The target was a YbaK/EbsC family protein from Gammaproteobacteria.

Target sequence: RQAATQEMTLVDTPNAKTIAELVEQFNLPIEKTVKTLLVKAVEDSASPLVALLVRGDHELNEVKAEKLPQVASPLTFATEEEIRALVNAGPGSLGPVNMPVPVIIDRTVAVMSDFAAGANIDGKHYFGINWDRYVATPEVADIRNVVAGDPSPDGKGTLLIKRGIEVGHIFQ

Starting nanobody, numbered sequentially along the chain: QVQLQESGGGLVQPGGSLRLSCAASGSIFSLAVLGWYRQPPGKQREWVATINSGGYTAYADSVKGRFAISRDNAKNTVYLQMNDLKPEDTAVYYCNALRNGVASWGQGTQVTVSS

All structures and binding outcomes here were predicted by computer, not measured.

The first step, G101F with A103V, greatly weakened predicted binding. In CDR3, G101 had formed a backbone hydrogen bond with target P100, while A103 only grazed target A46. The variant had no reliable pose, and neither substitution could be blamed alone.

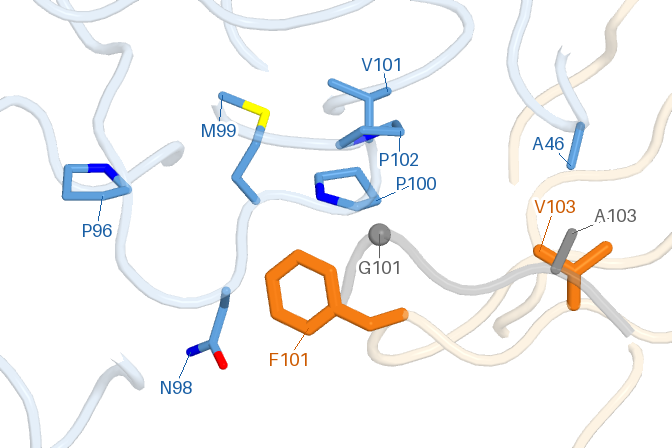
G101F and A103V near target A46 and P100, with old side chains gray, new ones orange and target residues blue. Throughout, dashed lines are the polar contacts of just the one model drawn; the text follows the consensus of the predictions, so the two can differ.

L98V, also in CDR3, was a large predicted regression. The leucine had rested against target loop residues S47, P100 and V101. Valine, shorter and branched nearer the backbone, may have failed to span them, and the model could not place the binder with confidence.

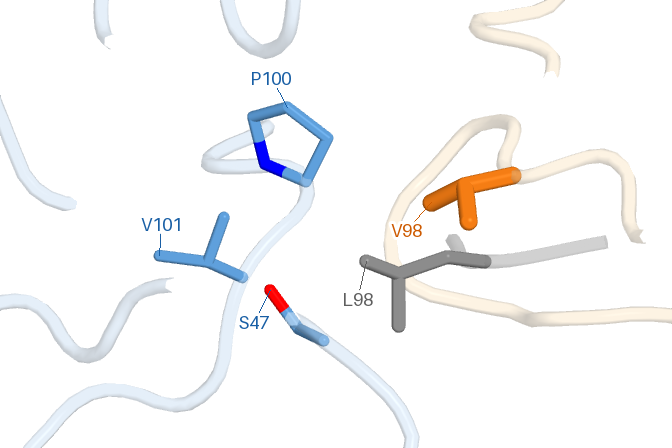
L98V with target S47, P100 and V101.

Once S53Y and N96E were introduced, the nanobody became a much weaker binder in the model. S53 in CDR2 had brushed target N88, and N96 in CDR3 had hydrogen-bonded to the backbone of target A46. No dependable pose remained to separate the effects of added bulk and added charge.

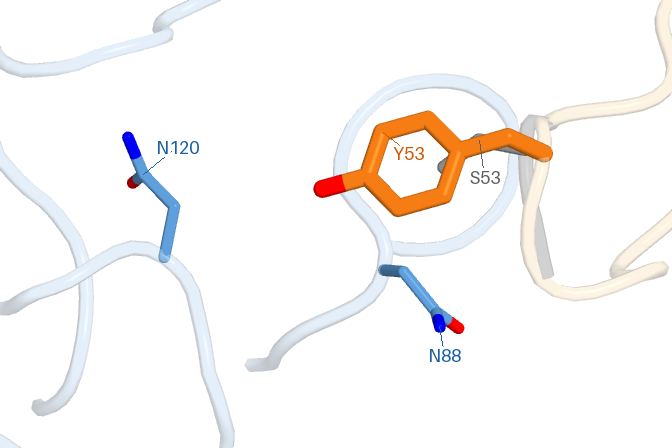
S53Y overlaid on the earlier pose, near target N88 and N120.

The N96L mutant looked like a setback for predicted binding. Leucine resembles asparagine in size but has no side-chain amide, and the hydrogen bond to target A46 gave way to a faint contact. Binder T50 also lost its packing on target L86. Polarity at position 96 appeared to matter.

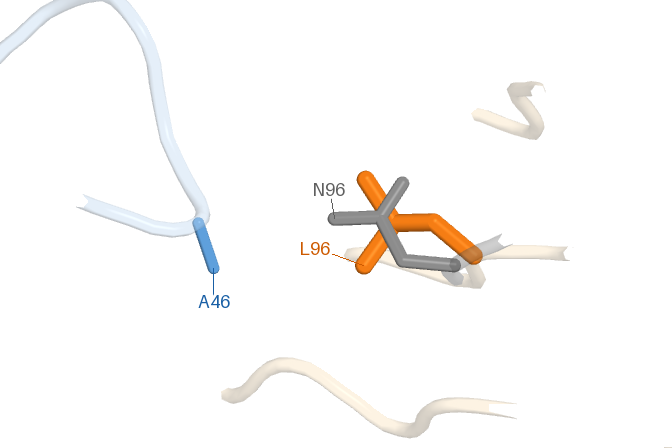
N96L beside target A46.

N96Y with L98S sharply weakened modelled binding. Together they replaced the amide that bonded to target A46 and the leucine that lay against target S47, P100 and V101. The pose became uncertain, and either change might have been responsible.

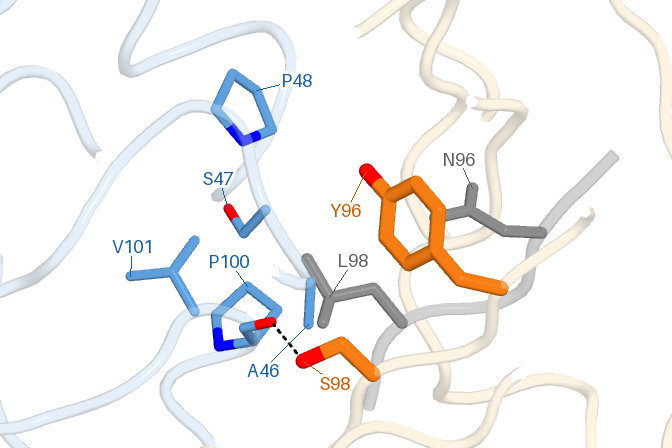
N96Y and L98S near target A46, S47, P100 and V101.

L98F was a steep predicted regression from the incumbent, still the starting design, and yielded no trustworthy pose. Phenylalanine kept the position hydrophobic, so the space among target S47, P100 and V101 seemed to select for shape as well.

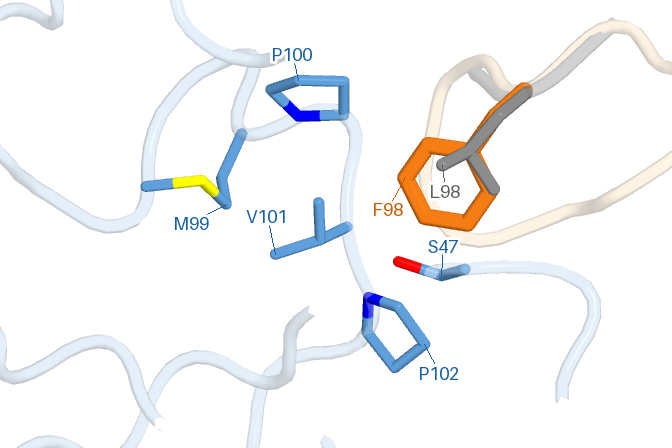
L98F overlaid on the earlier pose, near target S47, P100 and V101.

With R99W in CDR3, the nanobody was predicted to bind neither more tightly nor more weakly. The arginine had scarcely reached target P100, whereas tryptophan lay against target N98. The new contact brought no evident benefit, and the incumbent stayed.

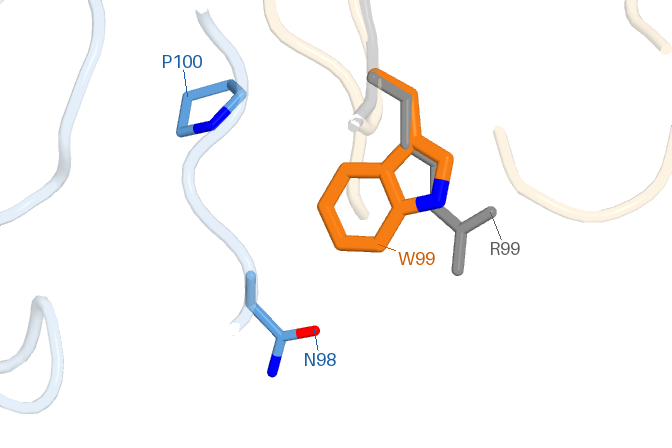
R99W with target N98 and P100.

The N52D mutant looked far worse in the prediction. N52 in CDR2 had hydrogen-bonded to the backbone of target R84 and packed on A85 and L86 of the same helix. Aspartate keeps the shape but is charged and cannot donate a side-chain hydrogen bond, which may explain why no convincing pose emerged.

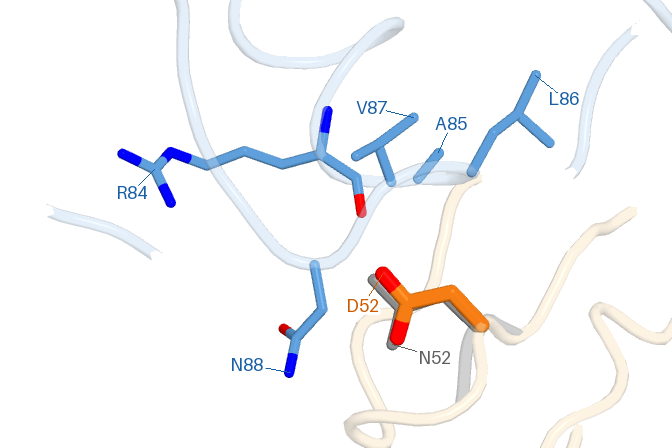
N52D overlaid on the earlier pose, near target R84, A85 and L86.

S53T with R99Y improved predicted binding, and the pair entered the incumbent. Like their predecessors, T53 only skimmed target N88 and Y99 only skimmed target P100. Elsewhere, binder Y56 traded packing on target R84 for N88, binder G101 gained a backbone hydrogen bond with target M99, and binder L98 lost contact with target P100 and V101. These shifts did not clearly explain the gain, and neither substitution could be credited alone.

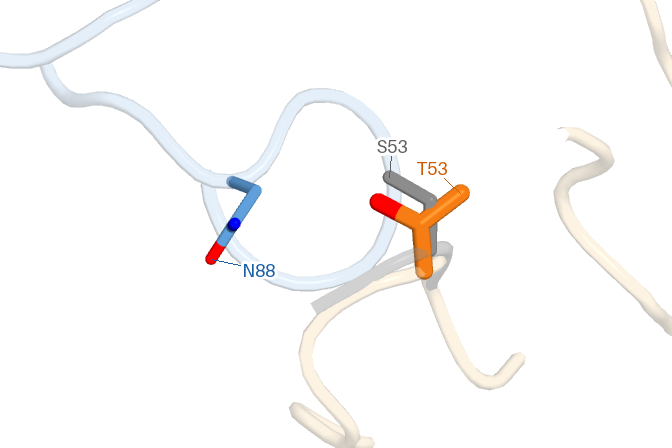
S53T beside target N88.

L98W was a large computed regression from the new incumbent. The leucine, by then packed only on target S47, gave way to a much bulkier ring system, and the binder could no longer be placed reliably. As with valine and phenylalanine, a mismatch of shape was the likely cause.

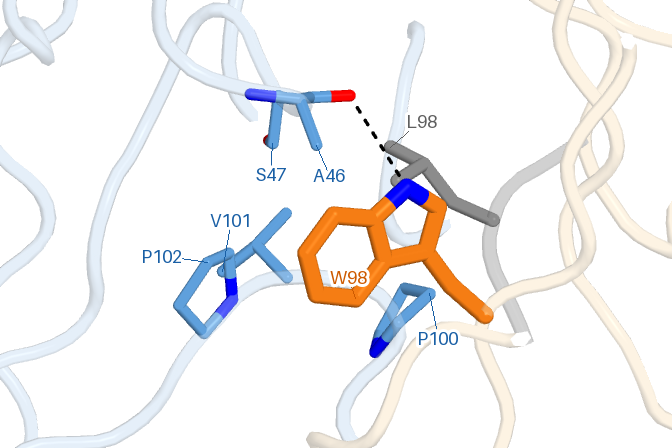
L98W near target S47, P100 and V101.

Once V33I was introduced in CDR1, expected binding became much weaker. The valine had touched both target L86 and P100, bridging the helix and a loop. Isoleucine adds just one carbon, yet the pose became doubtful, suggesting little spare room.

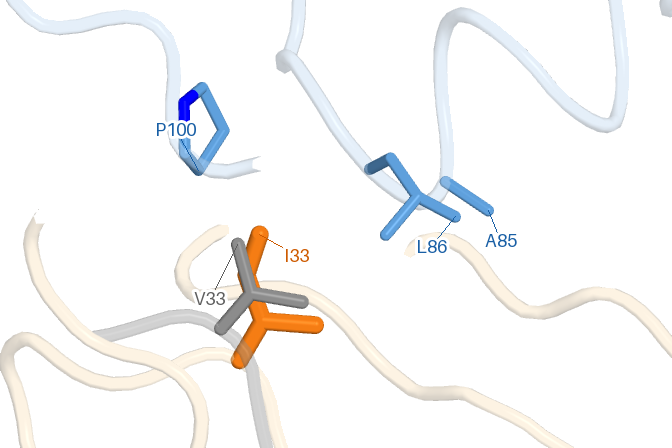
V33I with target A85, L86 and P100.

The N52S mutant looked like a large improvement in predicted binding and became the incumbent. Position 52 gave up its hydrogen bond to target R84 and its packing on L86, but stayed against A85 and N88. It now formed a backbone hydrogen bond with A85 and another hydrogen bond with N88. The backbone of binder G54 also bonded to target N88, and binder Y56 regained target R84. The small, neutral serine probably let CDR2 settle more closely against the target.

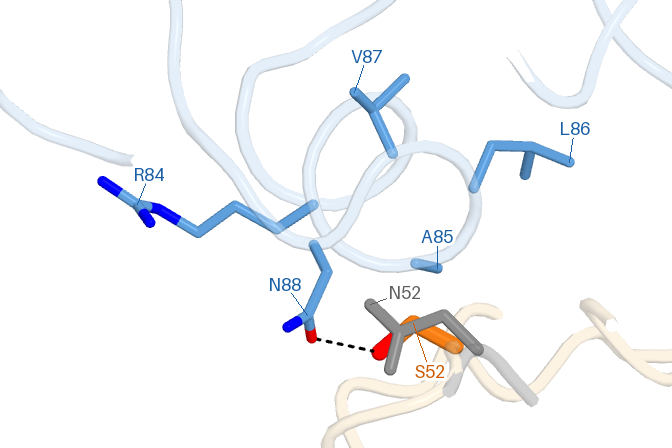
N52S with target R84, A85, L86 and N88.

Y56R in CDR2 greatly weakened predicted binding. Tyrosine had packed on target R84 and N88; arginine kept only R84 and brought a second positive charge close to it. Binder S52 exchanged its packing on target A85 and N88 for L86, and binder T53 gained a hydrogen bond to target N88. Repulsion and the loss of the ring plausibly outweighed these new contacts.

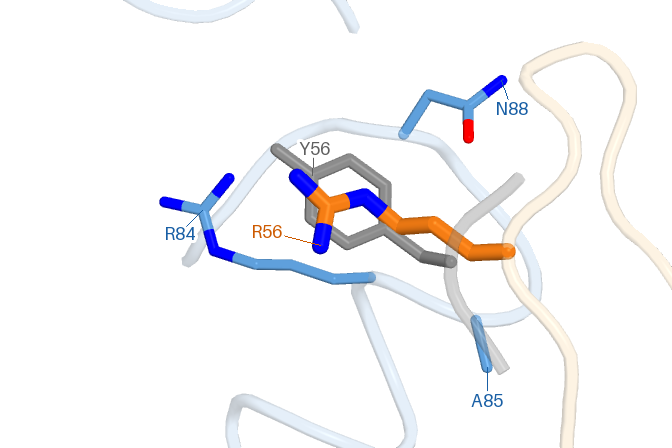
Y56R with target R84, A85 and N88.

N100L in CDR3 was predicted to be no real change from the incumbent and was not kept. Asparagine had lightly touched target N98, M99 and P100, while leucine packed on N98. As with R99W, covering that target residue seemed to add little.

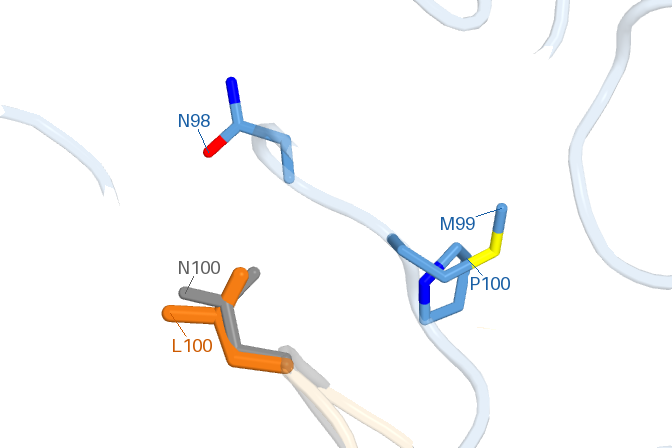
N100L with target N98, M99 and P100.

With V33P, the nanobody became a tighter binder in the model, and the substitution was carried forward. Proline kept valine's contacts with target L86 and P100. Binder T53 gained a hydrogen bond to target N88, and binder L98 returned to target P100. The compact ring may have fitted this space while steadying the backbone.

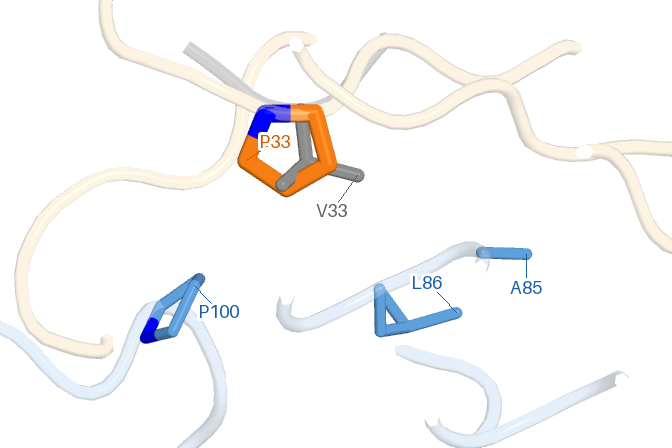
V33P with target A85, L86 and P100.

The P33I mutant looked like a step backward in predicted binding. Isoleucine still packed on target L86 and P100, so the contacts did not explain the loss. Its greater bulk would account for both this result and V33I, although here the penalty was milder and the pose survived.

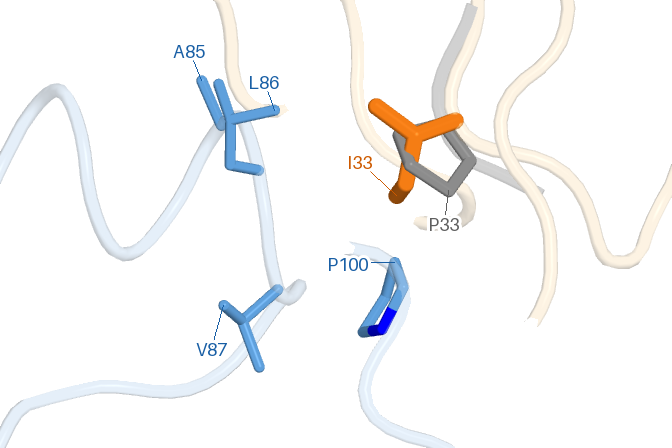
P33I with target L86 and P100.

G54A with A58N severely weakened computed binding. In CDR2, the backbone of G54 had bonded to target N88, and A58 had rested on target E82 in the helix. Both substitutions enlarged small residues and might have caused crowding, but without a credible pose their effects could not be separated.

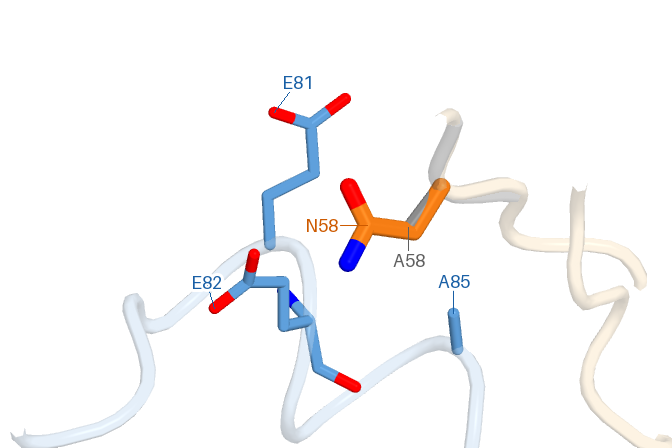
A58N overlaid on the earlier pose, near target E81, E82 and A85.

The best design carried V33P, N52S, S53T and R99Y. It had a confidently modelled interface and was predicted to bind far better than the starting nanobody.

Final sequence: QVQLQESGGGLVQPGGSLRLSCAASGSIFSLAPLGWYRQPPGKQREWVATISTGGYTAYADSVKGRFAISRDNAKNTVYLQMNDLKPEDTAVYYCNALYNGVASWGQGTQVTVSS

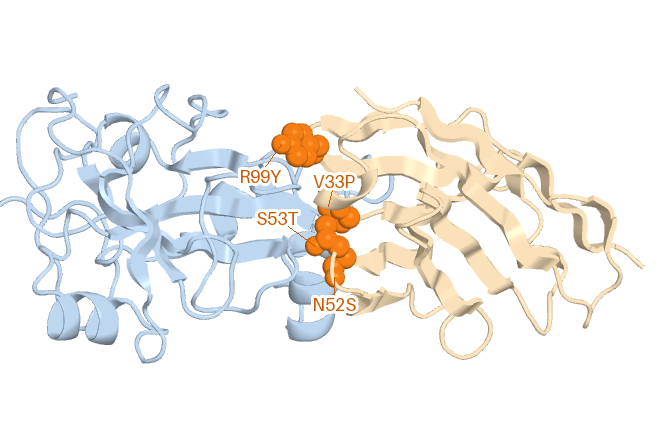
The final complex, with the target pale blue, the binder pale orange and side chains that differ from the start as orange spheres.

Against the target's helix and neighboring N88, the predictions favored a closely fitting, hydrogen-bonding CDR2. Binder position 52 did best with a small, neutral serine, supported by bonds from T53 and the G54 backbone to target N88. Position 56 favored its aromatic tyrosine over a positive charge beside target R84. Between target L86 and P100, binder position 33 favored a compact nonpolar residue, with proline ahead of valine and isoleucine disfavored.

Against the target's loops, the predictions favored leucine at binder position 98, by target S47 and P100, and the amide of binder N96, bonded to the target A46 backbone. Binder G101 bonded to the target P100 backbone but, like G54 and A58, was changed only as part of a pair. Framework Y37, Q44, R45, W47 and W105 met the target loop from D44 to P48 and went untested. Binder positions 99 and 100 tolerated larger hydrophobic residues, though packing on target N98 earned no predicted gain. The clearest choices to avoid in the binder were aspartate at 52, arginine at 56, isoleucine at 33, leucine at 96, and valine or a large aromatic ring at 98.